Our target is a PilZ domain-containing protein from Pseudomonadaceae: MSFHDQQYSEKRDFMRMTMDTSARLSTGDLELDVVCRDLSNQGALVISQQPVTEGATVGLTISSPTPGLQGLQAKGDVVRCEPEDNGQFSIGLRFDSLS

We start from an antibody Fv, its heavy chain (HC) and light chain (LC) each numbered sequentially: VH: QVQLVQSGAEVKKPGASVKVSCKAFGYNFSVFYIHWVRQAPGQGLEWVGWIHIFFVKTNYAQKFQGRVTMTRDTSISTAYMELSRLRSDDTAVYYCARSGRNLDLQNVLAYWGQGTMVTVSS VL: DIQMTQSPSSVSASVGDRVTIACRASQSIDSLLNWYQQRPGKAPQLLIYAASSLQSGVPSRFSGSGSGTDFTLTINSLQPEDFATYYCQQGYSEPLTFGGGTKLEIK

Folding the sequences together gives this model.
Amino acid sequence: MSFHDQQYSEKRDFMRMTMDTSARLSTGDLELDVVCRDLSNQGALVISQQPVTEGATVGLTISSPTPGLQGLQAKGDVVRCEPEDNGQFSIGLRFDSLS
Amino acid sequence: QVQLVQSGAEVKKPGASVKVSCKAFGYNFSVFYIHWVRQAPGQGLEWVGWIHIFFVKTNYAQKFQGRVTMTRDTSISTAYMELSRLRSDDTAVYYCARSGRNLDLQNVLAYWGQGTMVTVSS
Amino acid sequence: DIQMTQSPSSVSASVGDRVTIACRASQSIDSLLNWYQQRPGKAPQLLIYAASSLQSGVPSRFSGSGSGTDFTLTINSLQPEDFATYYCQQGYSEPLTFGGGTKLEIK
């Protein structure tokens, strides 16, 4: 599962097919505004302005882009956090639960 | 278990539109891509495009740009493909197919609907 | 667009035989190649993804190999239910493209 998420980020050009949806990432007492670039049943790829420790337990909340529809909430772990050339961080998440 | 159930066969005249439905069962509908693939009689498979259900983002093959629209209704777990300005060479079975579970399986067509025959004739 | 070339276009074989089907991409697609089986009158079904990963529920007599441009589907010990058309498909870039298919006929 986590290997697939890492392989995805390493082998694909995310800038061409990104979803630019705002989301909230929480870990401990830290809450961050992030951009969700891709979403699957087993995980997500998000972009953050600051790093989050690999292995950290996190929550992710994404509002529906369709007004009036229920968004998504997920819990899981950070499996990858890598700096990008523009000073942002590419964060791979693996879900334990998704609702 | 994962299941995709499509609407019934359609017979259309050239110039009309058709809207095919694909109802999903057995999984979290909102966090997958739905692809549409068609197969003309006696021929191979041709990709039409995909929609990401949660984001409502679409990508269509250039051949169909301007004639195809993919939508969904999450309240009934149903994806749709509408093809307009039909012509005889649009006669085909149209399949919906769900992506794999992981991010790197976006373009893997893991589960398929039974197909919908669309016949376009004068 | 990435063109996918399958060979042979058809093959006739006996139950118990080993059958090999080739698929060639017009450019490297890494290992992002999938194989589907389509029985007459039915929807395609996924057999192999990522060149060599077996989909859940698919018998172990099916295997896939290759990377880059050259890929192979192998069926060991052919069974009567394997009478079908097989398609390769690249998932490397949109538009997704399929090979022309290989029709397997059982003698």
């Amino acid at each position: 599962m986590s290997f697939h998420d890492q392989q995805y980020s390493e082998k694909r050009d995310f800038m061409r097919m990104t979803m630019d949806t705002s989301a909230r990432l929480s870990t401990g007492d830290l809450e961050l505004d992030v951009v969700c670039r891709d979403l699957s049943n087993q995980g997500a790829l998000v972009i953050s302005q600051q790093p989050v420790t690999e292995g950290a337990t996190v929550g992710l909340t994404i509002s529906s882009p369709t007004p009036g529809l229920q968004g998504l909430q997920a819990k899981g772990d950070v499996v990858r956090c890598e700096p990008e050339d523009n000073g942002q961080f590419s964060i791979g998440l693996r879900f334990d639960s998704l609702s | 278990q994962v299941q995709l159930v499509q609407s019934g066969a359609e017979v259309k005249k050239p110039g009309a539109s058709v809207k095919v439905s694909c109802k999903a069962f057995g999984y979290n509908f909102s966090v997958f891509y739905i692809h549409w693939v068609r197969q003309a009689p006696g021929q191979g498979l041709e990709w039409v495009g995909w929609i990401h259900i949660f984001f409502v983002k679409t990508n269509y093959a250039q051949k169909f740009q301007g004639r195809v629209t993919m939508t969904r209704d999450t309240s009934i777990s149903t994806a749709y493909m509408e093809l307009s300005r039909l012509r005889s060479d649009d006669t085909a079975v149209y399949y919906c197919a769900r992506s794999g579970r992981n991010l790197d399986l976006q373009n893997v067509l893991a589960y398929w609907g039974q197909g919908t025959m669309v016949t376009v004739s004068s | 667009d990435i063109q996918m070339t399958q060979s042979p276009s058809s093959v006739s074989a006996s139950v118990g035989d080993r059958v090999t089907i080739a698929c060639r991409a017009s450019q490297s697609i890494d290992s992002l190649l999938n194989w589907y089986q389509q029985r007459p009158g039915k929807a395609p079904q996924l057999l192999i993804y990522a060149a060599s990963s077996l989909q859940s529920g698919v018998p172990s007599r099916f295997s896939g190999s290759g990377s880059g441009t050259d890929f192979t589907l192998t069926i060991n010990s052919l069974q009567p239910e394997d009478f079908a058309t097989y398609y390769c498909q690249q998932g490397y870039s949109e538009p997704l493209t399929f090979g022309g298919g290989t029709k397997l006929e059982i003698k």

All the structures and outcomes here come from computation, not from experiment.

## Trial 1: LC L32D

Let's begin in CDR-L1, where LC L32, which has no steady contact with the target, becomes aspartate. The calculation is indifferent, so the starting design remains our reference, the best so far. The aspartate forms a salt bridge with target K11, but the cost of shedding water may cancel the benefit.

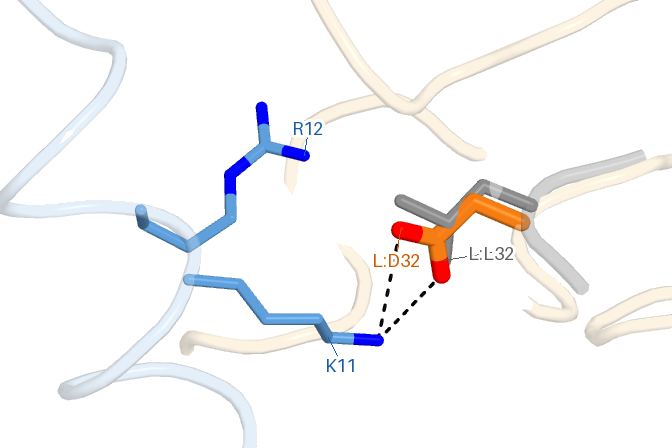
LC L32D near target K11 and R12, with the old side chain gray, the new one orange and target residues blue. These views use one predicted model apiece and draw its polar contacts as dashes; the text follows the consensus of the predictions, so the two can differ.

## Trial 2: HC Q106G

In CDR-H3, HC Q106 only grazes target R12 and D38, and here it becomes glycine. This is strongly disfavored. The variant cannot be placed reliably on the target, so we have no contacts to read. Perhaps glycine loosens the loop, or a polar side chain near D38 matters.

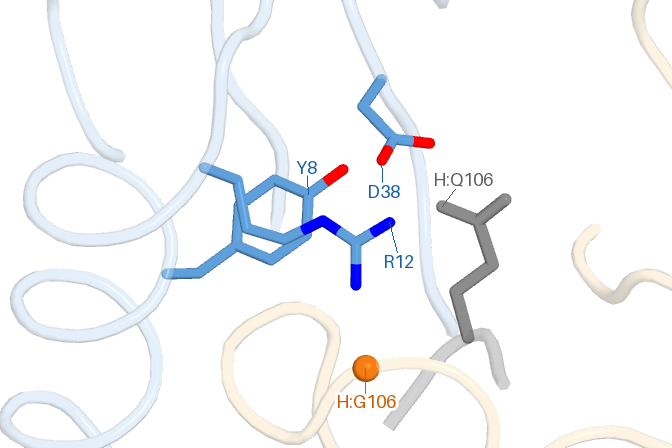
HC Q106G laid onto the reference pose, with target Y8, R12 and D38.

## Trial 3: HC F54A

Now take HC F54 in CDR-H2, which nestles against target L39, I62 through P65, G71 and L72, and shorten it to alanine. The calculation strongly disfavors the mutation. No dependable pose emerges, plausibly because a methyl group cannot cover the largely nonpolar patch under the ring.

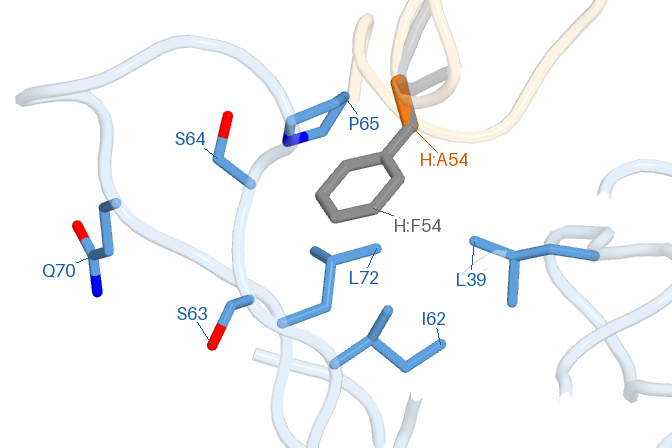
HC F54A laid onto the reference pose, with target L39, I62, P65 and L72.

## Trial 4: HC N102S

Back in CDR-H3, serine replaces HC N102, which rests against target Q42. This is favored and becomes the reference. Serine only brushes target D5, S40 and Q42, while HC F55 gains contact with target D38. A smaller residue here may let the surrounding loops settle more comfortably.

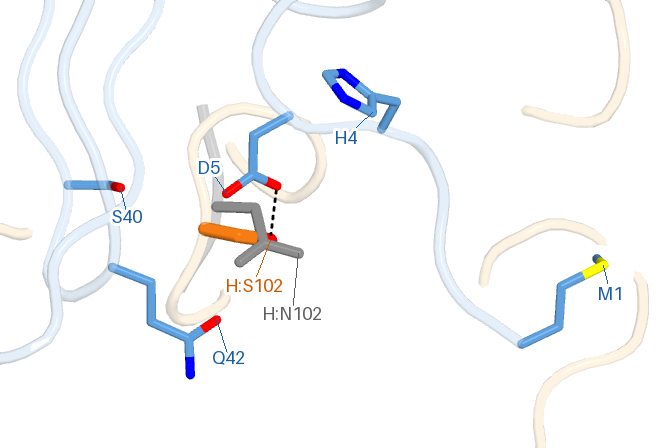
HC N102S with target D5, S40 and Q42.

## Trial 5: LC L32D

With HC S102 in place, we return to LC L32D, the leucine still lacking a steady partner. The mutation is neither favored nor disfavored, and the reference stands. Aspartate both lies against target K11 and forms a salt bridge with it, yet that pairing apparently adds little.

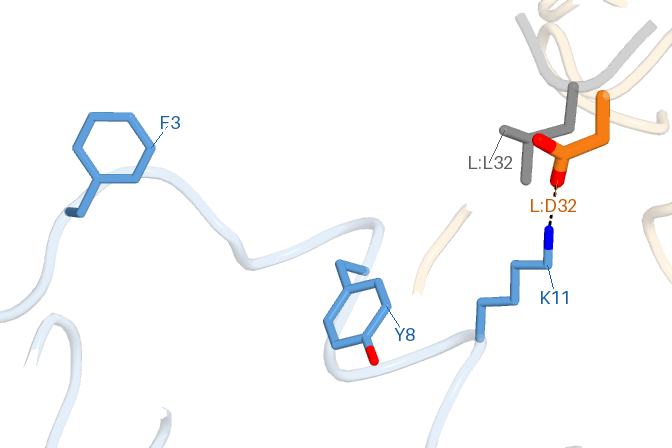
LC L32D with target F3, Y8 and K11.

## Trial 6: HC L103P

Next, proline replaces HC L103 in CDR-H3. This leucine sits against target D38, L39, S40, G43, A44 and L45, and its backbone hydrogen-bonds to S40. The result is heavily disfavored, and the variant's position on the target is uncertain. Proline lacks an amide hydrogen and restricts the backbone, so it could spoil both the hydrogen bond and the packing.

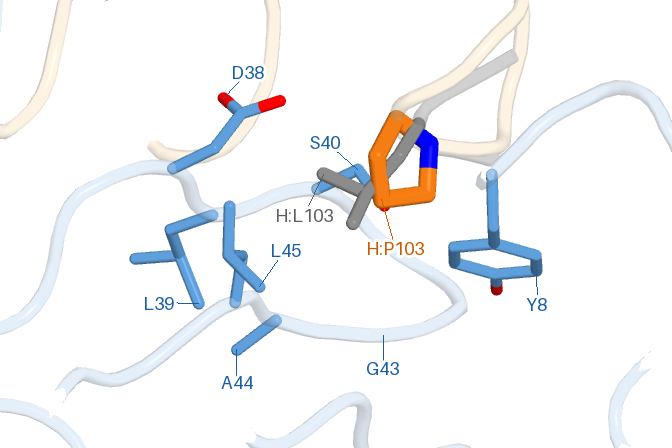
HC L103P with target D38 through S40 and G43 through L45.

## Trial 7: HC R101P and HC Q106N

Here CDR-H3 takes two mutations, HC R101P and HC Q106N. The arginine makes backbone hydrogen bonds to target S40, N41 and Q42, bonds additionally to N41 and leans on Q42; the glutamine just reaches target D38. The calculation favors the pair, and both are carried forward.

Proline keeps the backbone bonds and the Q42 contact, HC N106 hydrogen-bonds to D38, and HC S102 now settles against Q42. Proline may stiffen a useful loop shape, and the shorter amide may suit D38, but we cannot assign the credit to either.

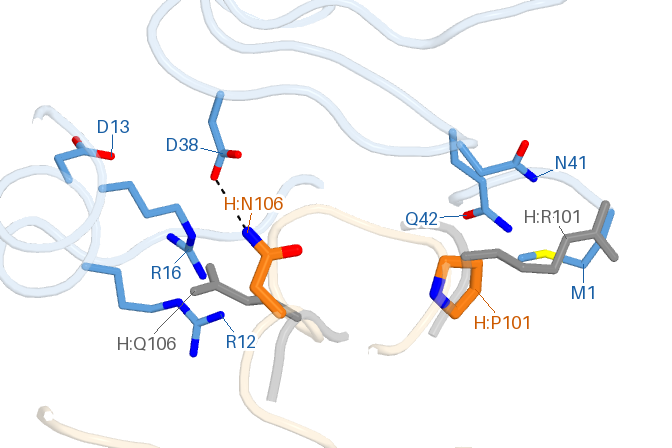
HC R101P and HC Q106N with target D38, N41 and Q42.

## Trial 8: HC S30L

Over in CDR-H1, HC S30, in faint contact with target L72, becomes leucine. The mutation is favored and joins the reference. Leucine lies against target L69, while HC H52 loses its contact with target M19. Burying one leucine against another probably accounts for the gain.

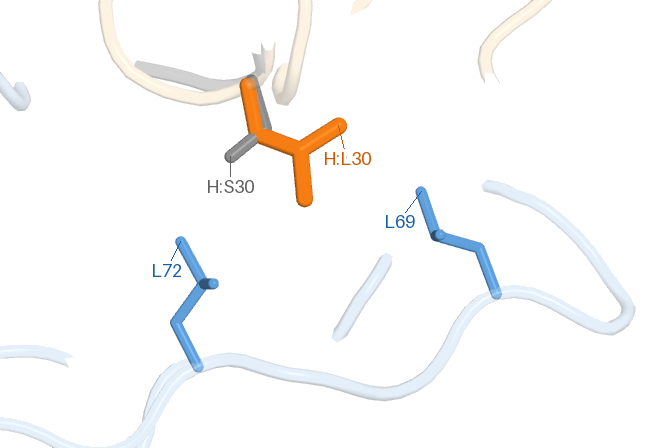
HC S30L with target L69 and L72.

## Trial 9: LC L32D

In this reference LC L32 lightly touches target K11, and again it becomes aspartate. The calculation has no real preference, so leucine stays. This time aspartate finds no lasting contact, which suggests that the earlier salt bridge is incidental.

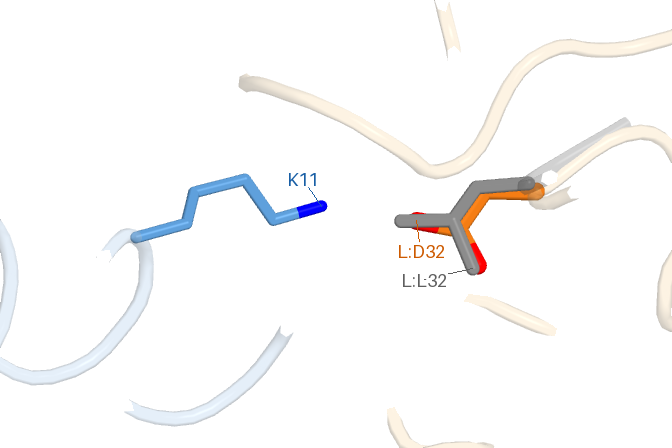
LC L32D with target K11.

## Trial 10: HC N107H

What about histidine for HC N107, a CDR-H3 residue that skims target R12? The variant comes out about level and is not kept. Histidine meets target M15 and M17, HC Y33 also reaches M17, and HC H52 regains target M19. These added contacts don't explain the unchanged outcome.

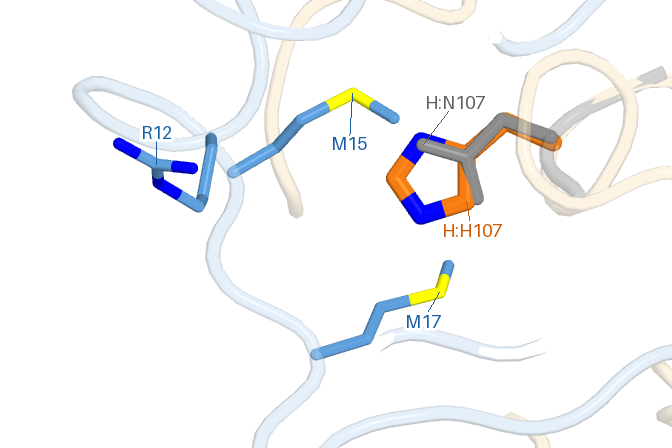
HC N107H with target R12, M15 and M17.

## Trial 11: HC S102H

We come back to HC S102, resting on target Q42, and substitute histidine. The calculation disfavors it. Histidine still touches Q42 and HC H52 regains target M19, but HC F55 loses target D38. Since serine outranks both asparagine and histidine, we can infer that small size suits this position.

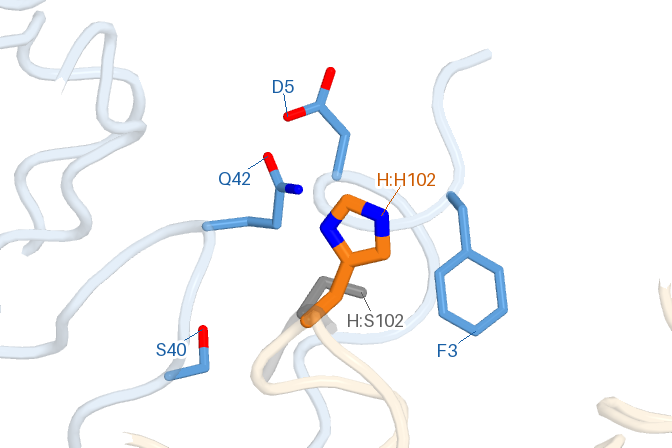
HC S102H with target F3, D5, S40 and Q42.

## Trial 12: HC F32T

In CDR-H1, HC F32 lays its ring against target N41, and this trial makes it threonine. That is disfavored by a wide margin. Threonine holds no steady contact, and neighboring HC V31 loses its backbone hydrogen bond with N41, although HC H52 regains target M19. The ring seems both to cover N41 and to position the adjacent backbone.

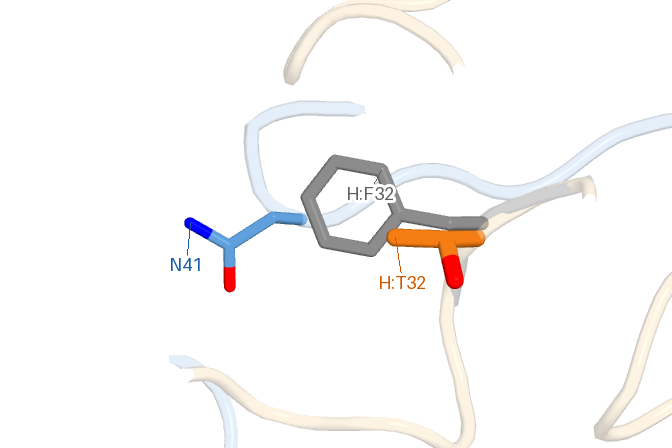
HC F32T with target N41.

## Trial 13: HC F55W

Now tryptophan replaces HC F55 in CDR-H2, which covers target M19, T21, C36, D38 and L39. The calculation strongly disfavors the larger ring. Notice that tryptophan keeps all those partners, adds target R37 and P65, and hydrogen-bonds to T21. The contacts don't account for the loss, though crowding is one possibility.

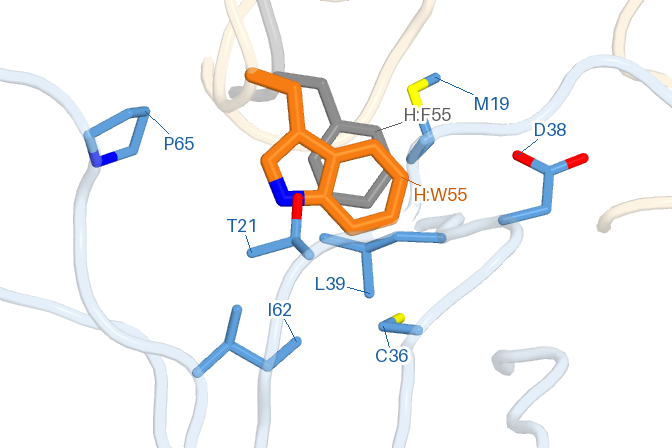
HC F55W with target M19, T21, C36, D38, L39 and P65.

## Trial 14: HC N106R

HC N106, hydrogen-bonded to target D38, becomes arginine. The outcome is roughly a tie, so asparagine stays. Arginine forms a salt bridge with D38, and HC H52 regains target M19. It appears that a neutral donor serves this aspartate about as well as a charged one.

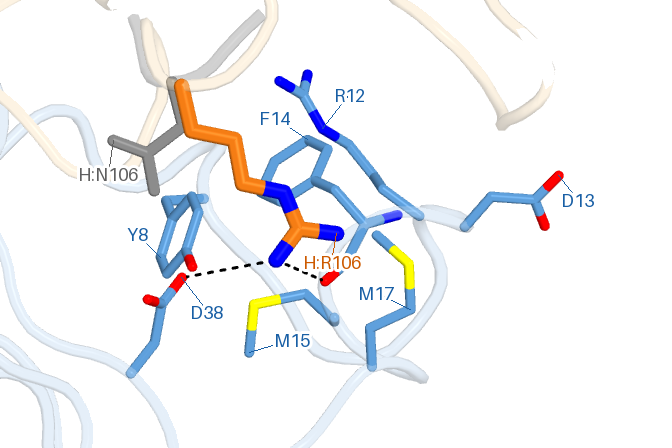
HC N106R with target R12, M17 and D38.

## Trial 15: HC L103E

Recall that HC L103 covers target D38 through S40 and G43 through L45, with a backbone bond to S40. This time it becomes glutamate, and the mutation is strongly disfavored. The pose shifts, with glutamate forming a salt bridge to target R80. HC V31 loses its backbone bond to target N41, and HC H52 its packing against target L39. The leucine's site probably cannot accommodate a negative charge, especially beside D38.

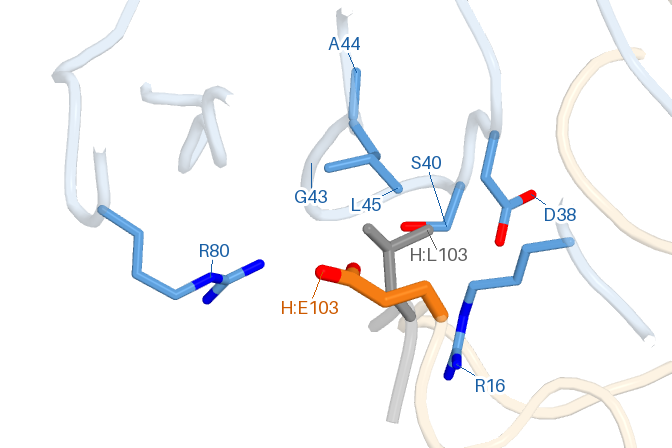
HC L103E with target D38, S40, L45 and R80.

## Trial 16: HC V31Q and HC P101Q

Consider HC V31Q together with HC P101Q. The valine contacts target L39, S40, N41 and L98 and shares a backbone hydrogen bond with N41. The proline touches target Q42 and bonds through its backbone to S40, N41 and Q42. The calculation heavily disfavors the pair.

The antibody adopts a different pose, where HC Q31 merely brushes target S99, and HC Q101 target N41. Glutamine may fit poorly in the valine's snug site, or losing proline may loosen CDR-H3, though arginine there supports the same backbone bonds. We cannot separate the two effects.

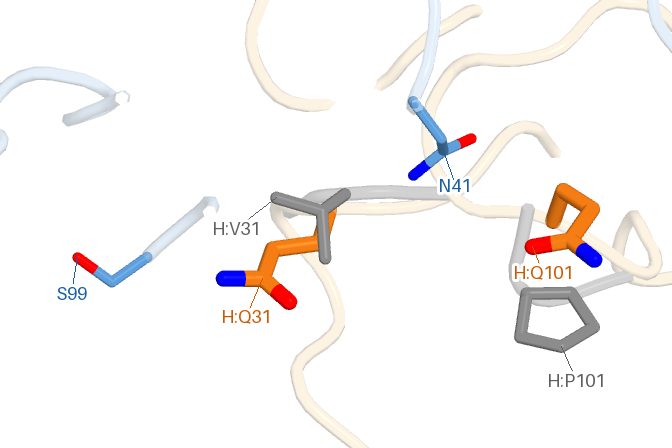
HC V31Q and HC P101Q with target N41 and S99, the old binder laid onto the new pose.

## The overall picture

So the best design is the reference from trial 8, carrying HC S30L, R101P, N102S and Q106N. The calculation strongly favors it over the start and predicts its interface with confidence.

Here is its sequence: VH: QVQLVQSGAEVKKPGASVKVSCKAFGYNFLVFYIHWVRQAPGQGLEWVGWIHIFFVKTNYAQKFQGRVTMTRDTSISTAYMELSRLRSDDTAVYYCARSGPSLDLNNVLAYWGQGTMVTVSS VL: DIQMTQSPSSVSASVGDRVTIACRASQSIDSLLNWYQQRPGKAPQLLIYAASSLQSGVPSRFSGSGSGTDFTLTINSLQPEDFATYYCQQGYSEPLTFGGGTKLEIK

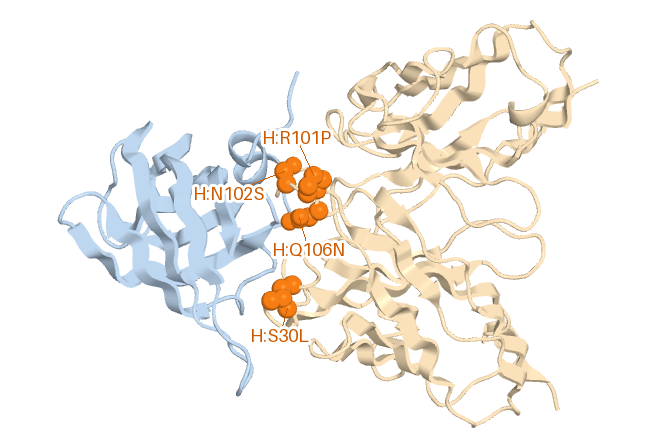
The whole final complex, with the target pale blue, the binder pale orange and side chains that differ from the start as orange spheres.

What does this target want from a binder? The predictions favor a heavy chain fitted around target D38 through L45. Leucine at HC 103 covers that stretch, phenylalanines at HC 54 and 55 cover the surfaces around target L39, and another at HC 32 rests on target N41. Valine at HC 31 sits alongside, and leucine at HC 30 extends the nonpolar contact to target L69.

On the polar side, the favored designs keep backbone hydrogen bonds from HC 31, 101 and 103 to target S40 through Q42. The best has a small serine at HC 102, and pairs proline at HC 101 with a hydrogen-bond donor for target D38 at HC 106.

The predictions argue against removing the rings at HC 32 or 54, enlarging HC 55 or 102, placing proline or glutamate at HC 103, glycine at HC 106, or glutamines at both HC 31 and 101. And extra contacts alone, as at LC 32 and HC 107, bring no clear gain in predicted binding.